Designing an antibody Fv against ribosomal protein bL17

The target is large ribosomal subunit protein bL17 from the Terrabacteria group.

Target sequence: MAYRKLGVDNKHRKSMLSNLTREILMKEEIKTTEARAKEARKFVDKMITYGKRGDLTSRRKALAFLRNDKEVVNKIFNDLAKRYETRNGGYTRIVKLQERIGDNTLIVSISLV

Starting Fv, numbered sequentially along each chain: VH: EVQLVESGGGLVQPGGSLRLSCAASGLTISNYHMRWVRQAPGKGLEWVSLISKRGRTYYADSVKGRFIISRHNSKNILYLQMNSLRAEDTAVYFCARELKPDNALVWGQGTAVTVSA VL: DIQLTQSPSFLSASVGDRVTITCRASQGIYNELAWYQQKPGRAPKLLIYAASKLESGVPSRFSGSGSGTVFTLTISSLQPEDFATYYCQQSKSPNITFGQGTKLEIK

Predicted structure:
């Protein structure tokens, strides 16, 4: 049934995006596919926005998405929130690198600004 | 239309205190990041303090622990409480708001502070 | 902190001249740079924001360019009212900083 496939695909996609978001926030620059980078960018922006709000509700939402990774959540709320205090969104930069051999998937660098 | 009017400057002895005010009209200060910037006589511009629209405060190292930025949202007034004043704090103090989204500054006319024995 | 260094510190020019002022940042700031004009006894006036965007009401003889670490302000044909001190300012970080200023004097 298309319903069940979509539900499973959503769980795998959320898990991949959670892991990718953690990597971007901790390493501050990674290489991935353009499609994944554009998706992860949305969640990186959301996590930094939660840190800028700084309230308990926002921290709980960040913990929930990042699967209780306290290290990355503390970085968001104690470092990144202050670093981007006056910035009005757009906390990442995507730079095209090359197409992958075989299937021509575009590989990009996504980094914190 | 949009105006930032600073007041409260004057002559004060070292170790004294002074509170600057910035009355805003034509804008709601709590919607913007608001700043104090100063200029010593014959010198360049130096950032002093920031209060973000969310209410977080930031200070230049030269004033940290001595100056307190605050605002009164319903009166639409930004404040700078300056304590333990030193001769090097002598300057014209400007109130400024950050533009959205580019964060450039729009300035008031300034108020002069002289710290002299 | 991000240091901004302007060159030259002083510039002497005649009405009608084309003048260029340079601002160098100690690290990349993308396009997050503004230019201000200040006349004696007056508040700074915004000329250029986002490195190259002209503020409303500013004459088109003013232009800005650059990205990353090197930025320029150009006045294409100097007018008598343009004799002033010019400052660059970065806004990449909440700890904003200014260049030391460029005083533009009449020759």
């Amino acid at each position: 049934m298309a319903y069940r496939k979509l539900g499973v695909d959503n769980k795998h996609r959320k898990s991949m995006l959670s892991n990718l978001t953690r990597e971007i926030l901790m390493k501050e620059e990674i290489k991935t596919t353009e499609a994944r980078a554009k998706e992860a960018r949305k969640f990186v922006d959301k996590m930094i926005t939660y840190g800028k709000r700084g309230d308990l509700t926002s921290r709980r939402k960040a913990l929930a998405f990042l699967r209780n990774d306290k290290e990355v959540v503390n970085k968001i709320f104690n470092d990144l929130a202050k670093r981007y205090e006056t910035r009005n969104g757009g906390y990442t930069r995507i730079v095209k690198l090359q197409e992958r051999i075989g299937d021509n998937t575009l590989i990009v660098s996504i980094s914190l600004v | 239309e949009v105006q930032l009017v600073e007041s409260g400057g004057g002559l004060v002895q070292p170790g004294g205190s002074l509170r600057l005010s910035c009355a805003a009209s034509g804008l709601t200060i709590s919607n913007y990041h608001m700043r104090w910037v100063r200029q010593a006589p014959g010198k360049g511009l130096e950032w002093v303090s920031l209060i973000s629209k969310r209410g977080r405060t930031y200070y230049a190292d030269s004033v940290k622990g001595r100056f307190i930025i605050s605002r009164h949202n319903s009166k639409n007034i930004l404040y700078l409480q300056m304590n333990s004043l030193r001769a090097e704090d002598t300057a014209v103090y400007f109130c400024a708001r950050e533009l959205k989204p580019d964060n450039a500054l729009v300035w008031g006319q300034g108020t002069a502070v002289t710290v002299s024995a | 902190d991000i240091q901004l260094t302007q060159s030259p510190s002083f510039l002497s020019a005649s009405v009608g001249d084309r003048v260029t002022i340079t601002c160098r940042a100690s690290q990349g700031i993308y396009n997050e740079l503004a230019w201000y004009q200040q006349k004696p006894g007056r508040a700074p006036k915004l000329l250029i924001y986002a490195a190259s965007k002209l503020e409303s009401g500013v004459p088109s003889r003013f232009s800005g360019s650059g990205s990353g670490t090197v930025f320029t302000l150009t006045i294409s044909s100097l007018q008598p009212e343009d004799f002033a001190t010019y400052y660059c300012q970065q806004s990449k970080s909440p700890n904003i900083t200014f260049g030391q200023g460029t005083k533009l004097e009449i020759k």

All structures and outcomes here come from computational prediction, and none from an assay.

1. How does the heavy Tyr58Ala/Glu98Arg variant fare compared with the starting design, which serves as the reference? It is predicted to fare far worse. Heavy Tyr58 in CDR-H2 lies against target Lys82 and hydrogen-bonds to target Glu85, while heavy Glu98 in CDR-H3 grazes target Thr86. The variant cannot be placed reliably on the target. Losing the ring and its hydroxyl is a plausible cause, but the charge reversal may also contribute.

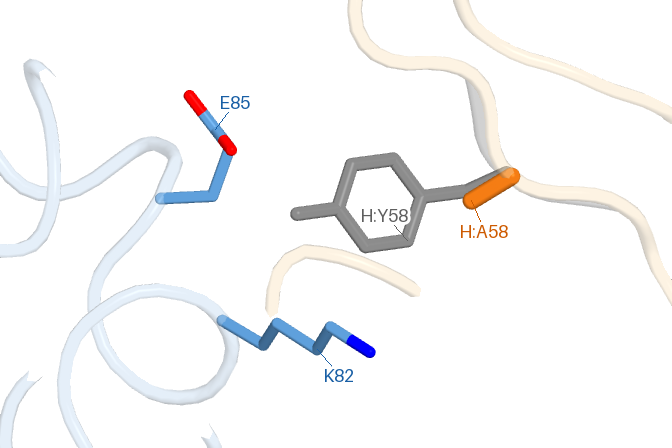
Heavy Tyr58Ala is overlaid on the reference pose, with the old side chain gray, the new one orange, and target Lys82 and Glu85 blue. Only one of the repeated predictions is pictured each time, with dashes for its possible hydrogen bonds; the discussion ignores those that don't recur across predictions.

2. How would you describe the impact of heavy Arg54Ser/Pro101Leu on binding? Strongly negative, the prediction suggests. Heavy Arg54 in CDR-H2 rests against the similarly charged target Lys52, and the backbone of heavy Pro101 in CDR-H3 hydrogen-bonds to target Asn88. No dependable binding arrangement emerges for the variant, and this round cannot show which change is responsible.

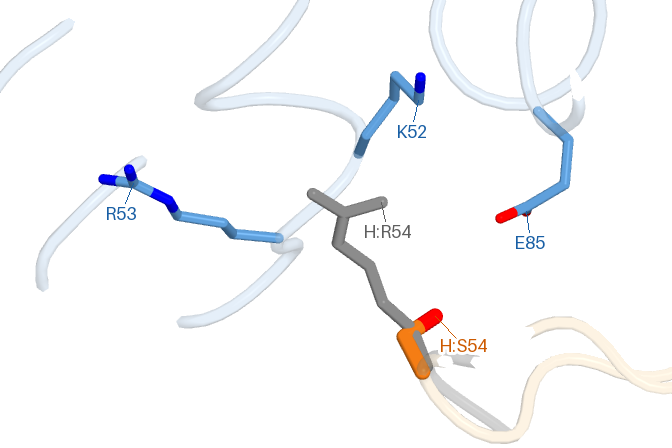
Heavy Arg54Ser is overlaid on the reference pose near target Lys52, Arg53 and Glu85.

3. Is heavy Arg56Leu an upgrade? No, it is a large predicted downgrade. This CDR-H2 arginine forms a salt bridge with target Glu85, hydrogen-bonds to the backbone of target Gly51 and leans on target Lys52. Leucine offers neither a charge nor a side-chain hydrogen-bond donor, which probably explains why the variant's position on the target becomes uncertain.

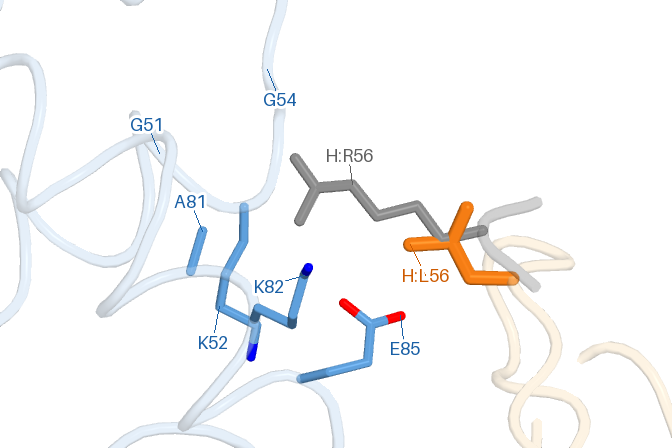
Heavy Arg56Leu is shown with target residues including Gly51, Lys52 and Glu85.

4. How does heavy Ser52Gly fare against the reference? It fares better in the prediction and becomes the new reference. The CDR-H2 serine touches and hydrogen-bonds to target Glu85, whereas glycine hardly reaches it. Heavy Arg56 also stops packing against that glutamate. These lost contacts do not explain the gain, though glycine may let the loop adopt a more comfortable shape.

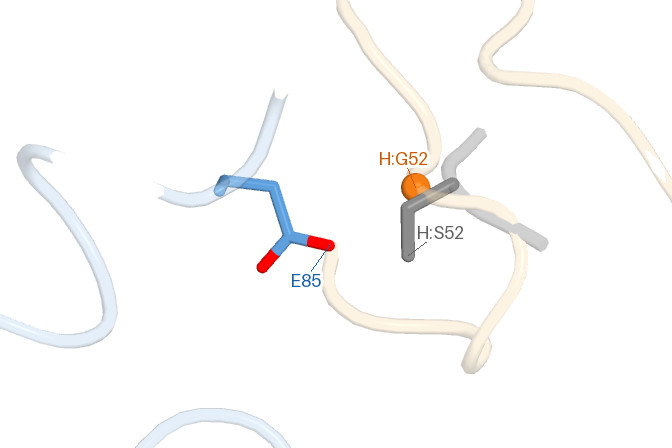
Heavy Ser52Gly is shown beside target Glu85.

5. What impact does heavy Glu98His/light Lys92Phe have on binding? A positive one is predicted, and both changes carry forward. Heavy His98 sits against target Thr86, as the glutamate does in the reference. In CDR-L3, light Lys92 only brushes target Val113, but phenylalanine packs against it. Heavy Arg54 also gains contact with target Arg53. A nonpolar ring suits valine and may account for the gain, although neither change is tested alone.

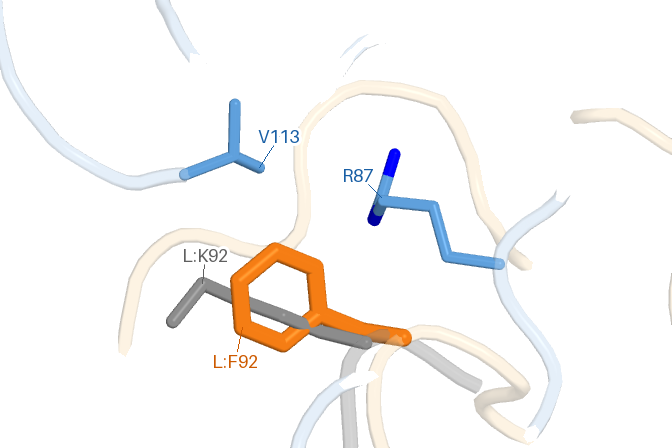
Light Lys92Phe is shown with target Arg87 and Val113.

6. Does heavy Gly52Lys count as an upgrade? No, it is modelled as a severe downgrade. Glycine makes only glancing contact with target Glu85, and with lysine there is no convincing fit to the target. Although lysine could in principle pair with glutamate, its long side chain probably lacks room in this part of CDR-H2.

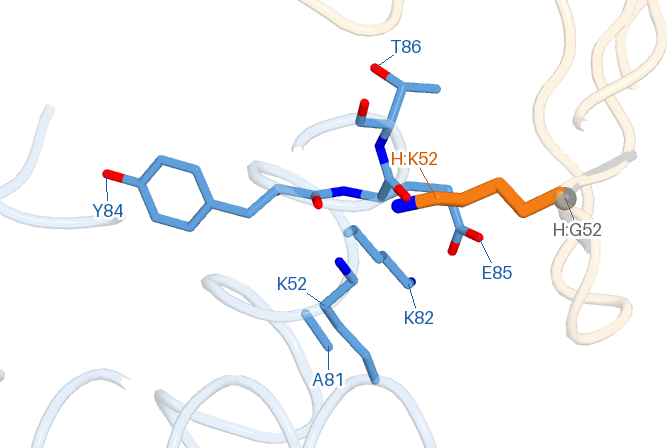
Heavy Gly52Lys is overlaid on the reference pose among target residues including Lys52, Glu85 and Thr86.

7. How does the heavy Tyr58Val variant compare with the reference? It is expected to fare worse. Valine keeps contact with target Lys82 but loses both the packing and the hydrogen bond with target Glu85. Heavy Leu50 and Arg56 pick up contacts, while heavy Arg54 loses touch with target Arg53. A short, nonpolar side chain seems unable to span the target's helix and adjoining loop as tyrosine does.

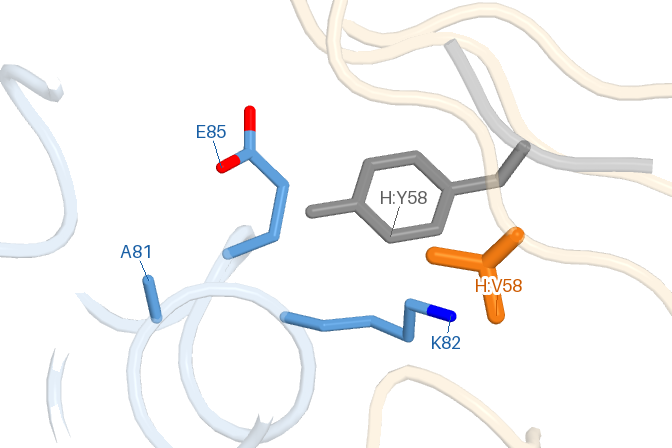
Heavy Tyr58Val is shown with target Ala81, Lys82 and Glu85.

8. How would you describe the effect of heavy Arg54Tyr/Lys100Asp? Negligible, as computed, so the reference stays. Tyrosine removes a positive charge beside target Arg53 and lies against both that residue and target Lys52, which heavy Arg56 now touches too. In CDR-H3, heavy Lys100 has no lasting contact, and aspartate merely skims target Asn88. The like-charge pairing may cost little, perhaps because water screens it.

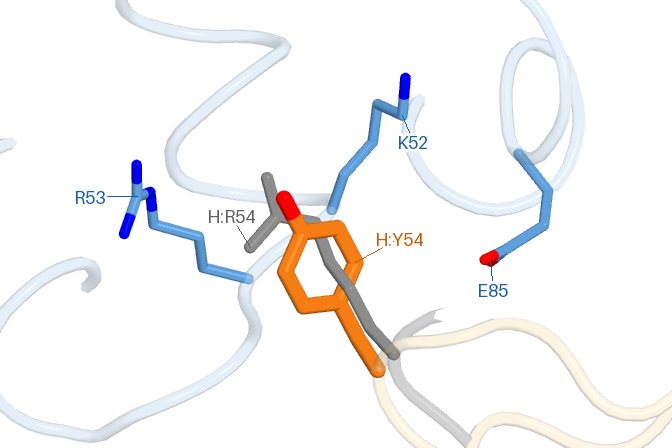
Heavy Arg54Tyr is shown with target Lys52, Arg53 and Glu85.

9. Is light Glu32Arg an upgrade? No, the prediction is a steep downgrade. The CDR-L1 glutamate forms a salt bridge with target Arg87, and arginine puts a like charge there instead. Heavy Arg56 also loses its salt bridge to target Glu85, and heavy Arg54 its contact with target Arg53. Turning attraction into repulsion seems to unsettle the wider interface, despite a new hydrogen bond from heavy Asn103 to target Thr86.

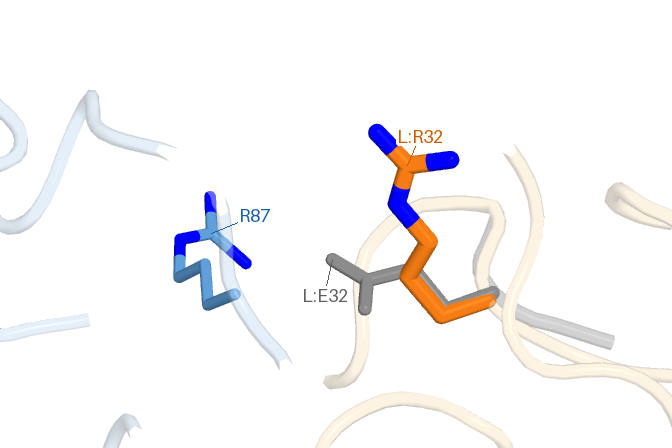
Light Glu32Arg is shown beside target Arg87.

10. How does heavy Gly52Ser/Pro101Arg fare relative to the reference? About equally in the model, and neither change is kept. Serine restores its hydrogen bond to target Glu85, and heavy Arg56 packs against that residue again. Heavy Arg101 loses the backbone hydrogen bond to target Asn88 and finds no stable partner. That bond therefore appears dispensable, at least alongside the serine.

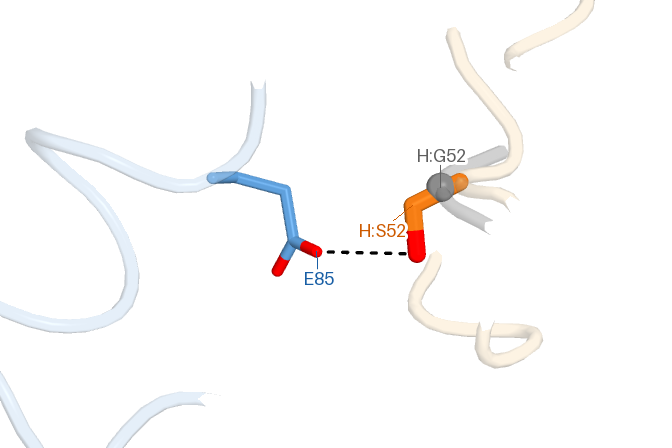
Heavy Gly52Ser is shown beside target Glu85.

11. What is the impact of heavy Arg54Gly/Leu99Thr on binding? It is predicted to be negligible, leaving the reference in place. Glycine gives up contact with target Arg53, and heavy position 99 in CDR-H3 makes no persistent contact with either side chain. The backbone of light Phe92 gains a hydrogen bond to target Arg87. The side chain at heavy position 54 seems to contribute little overall.

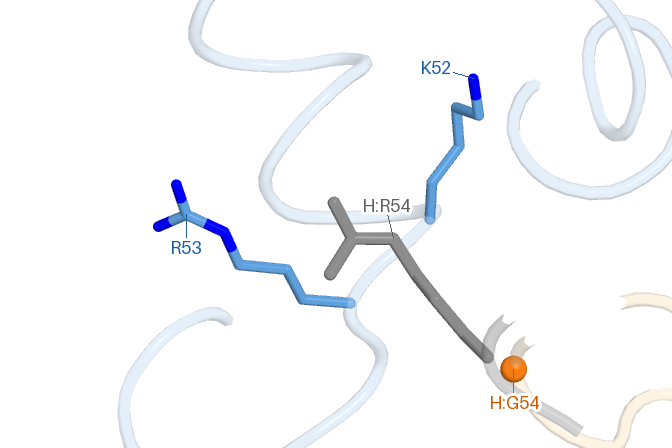
Heavy Arg54Gly is shown with target Lys52 and Arg53.

12. Would heavy Asn103Asp be an upgrade? No, it is a computed downgrade. The CDR-H3 asparagine rests against target Thr86 and hydrogen-bonds to its backbone. Aspartate still touches and hydrogen-bonds to that threonine, which heavy Leu50 now contacts too, but the backbone bond is gone. An amide can donate a hydrogen bond to a backbone carbonyl and a carboxylate cannot, which may explain the difference.

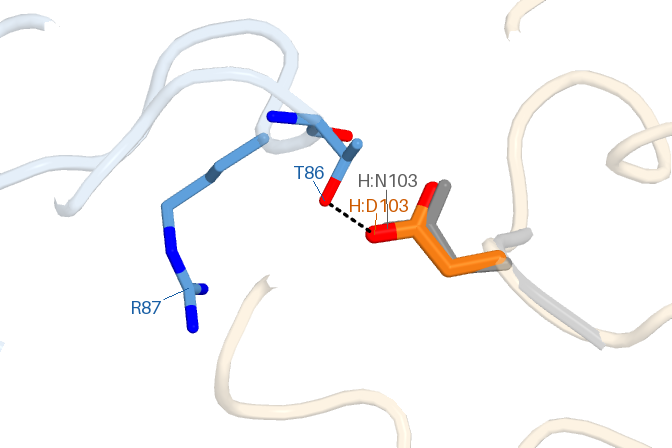
Heavy Asn103Asp is shown with target Thr86 and Arg87.

13. How does heavy Lys100Asp/light Asn95Gln fare against the reference? It is predicted to fare better and takes over as the reference. Neither the CDR-H3 residue nor the CDR-L3 residue holds a consistent contact before or after, so contacts leave the gain unexplained. Less positive charge might suit this basic target, but the same aspartate brings no clear benefit in round 8 and cannot be given the credit alone.

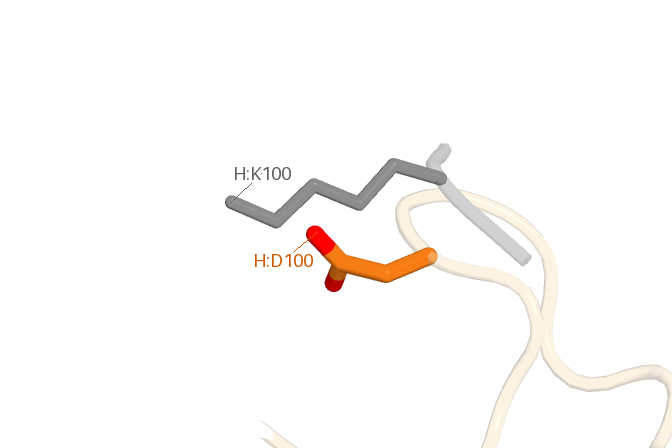
Heavy Lys100Asp is shown with no target residue near enough to draw.

14. How would you describe the impact of light Pro94His? Negligible, according to the prediction, so proline stays. Both residues lie against target Arg83, in a helix. This CDR-L3 position apparently accepts either ring, and histidine's polar groups find no new partner.

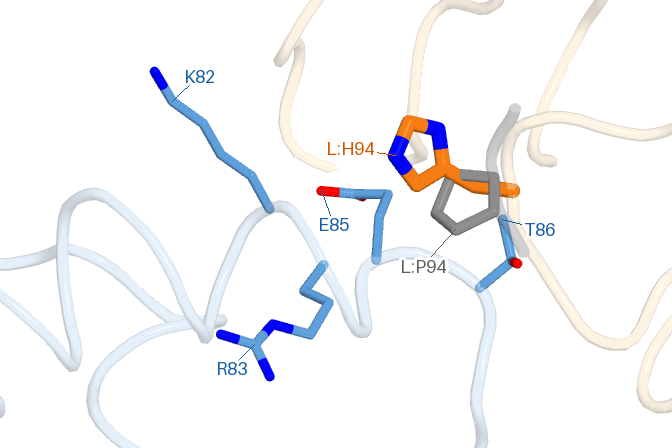
Light Pro94His is shown with target Lys82, Arg83, Glu85 and Thr86.

15. Is heavy Arg54Tyr on its own an upgrade? No, it is modelled as more of a sidegrade and is not retained. Arginine and tyrosine both rest against target Lys52 and Arg53. Heavy Arg56 adds a hydrogen bond to the backbone of target Phe77, and heavy Pro101 settles against target Asn88, without evident benefit. As in rounds 8 and 11, heavy position 54 looks tolerant.

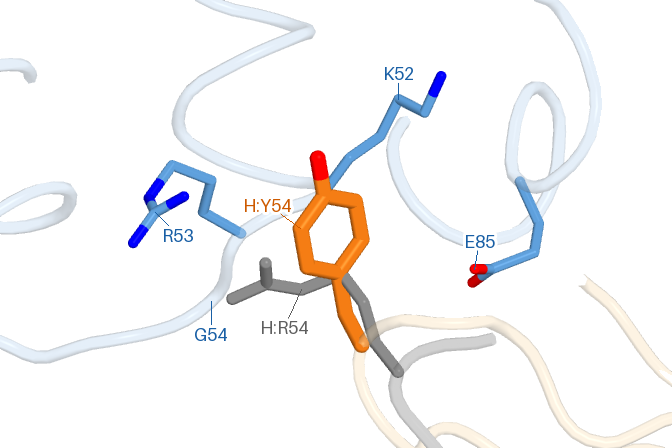
Heavy Arg54Tyr is shown with target Lys52, Arg53, Gly54 and Glu85.

16. How does heavy Tyr58Phe/Asn103Asp fare compared with the reference? Far worse, by prediction. Phenylalanine keeps the packing against target Lys82 and Glu85 but lacks the hydroxyl that bonds to the glutamate. Aspartate loses the backbone bond to target Thr86 and scarcely reaches that residue. Heavy His33 in CDR-H1 also parts from target Glu85, although heavy Leu50, heavy Arg56 and light Phe92 gain contacts. The drop exceeds that of round 12, suggesting that the hydroxyl matters, though the references differ.

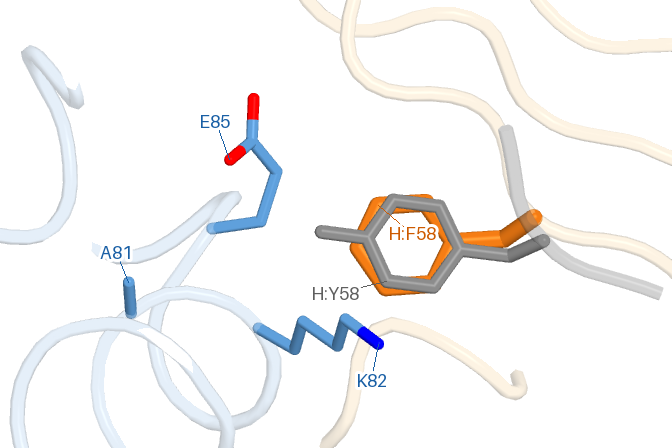
Heavy Tyr58Phe is shown with target Ala81, Lys82 and Glu85.

The best design overall comes from round 13 and carries heavy Ser52Gly/Glu98His/Lys100Asp and light Lys92Phe/Asn95Gln. It is predicted to bind far better than the start, with a confidently modelled interface.

Final Fv: VH: EVQLVESGGGLVQPGGSLRLSCAASGLTISNYHMRWVRQAPGKGLEWVSLIGKRGRTYYADSVKGRFIISRHNSKNILYLQMNSLRAEDTAVYFCARHLDPDNALVWGQGTAVTVSA VL: DIQLTQSPSFLSASVGDRVTITCRASQGIYNELAWYQQKPGRAPKLLIYAASKLESGVPSRFSGSGSGTVFTLTISSLQPEDFATYYCQQSFSPQITFGQGTKLEIK

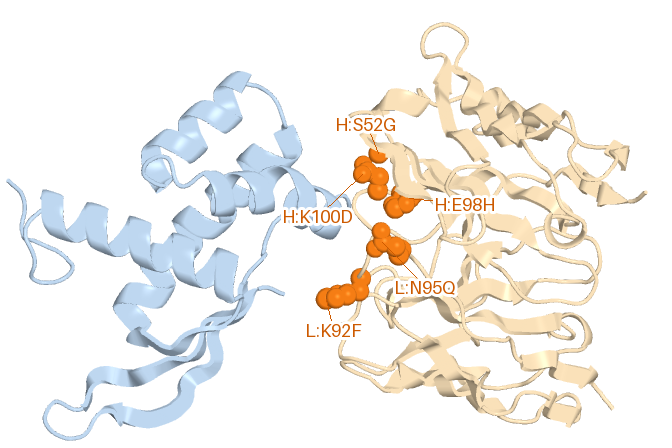
The final complex shows the target in pale blue and the binder in pale orange, with side chains that differ from the start as orange spheres.

The predictions favor a binder that matches the polar groups of the target loop from Glu85 to Arg87. Target Glu85 is best served by a positive charge from heavy Arg56 and by the ring and hydroxyl of heavy Tyr58. The backbone of target Thr86 suits the neutral amide of heavy Asn103, and target Arg87 suits the negative charge of light Glu32.

Around this core, they favor a very small residue at heavy position 52. They also favor light Phe92 against target Val113 together with heavy His98 against target Thr86, and heavy Asp100 together with light Gln95, though these gains are seen only for the pairs. Heavy position 54 and light position 94 allow some variety.

The predicted pitfalls are a long side chain at heavy 52, aliphatic replacements at heavy 56 or 58, an acid at heavy 103, a positive charge at light 32, and the heavy Arg54Ser/Pro101Leu combination.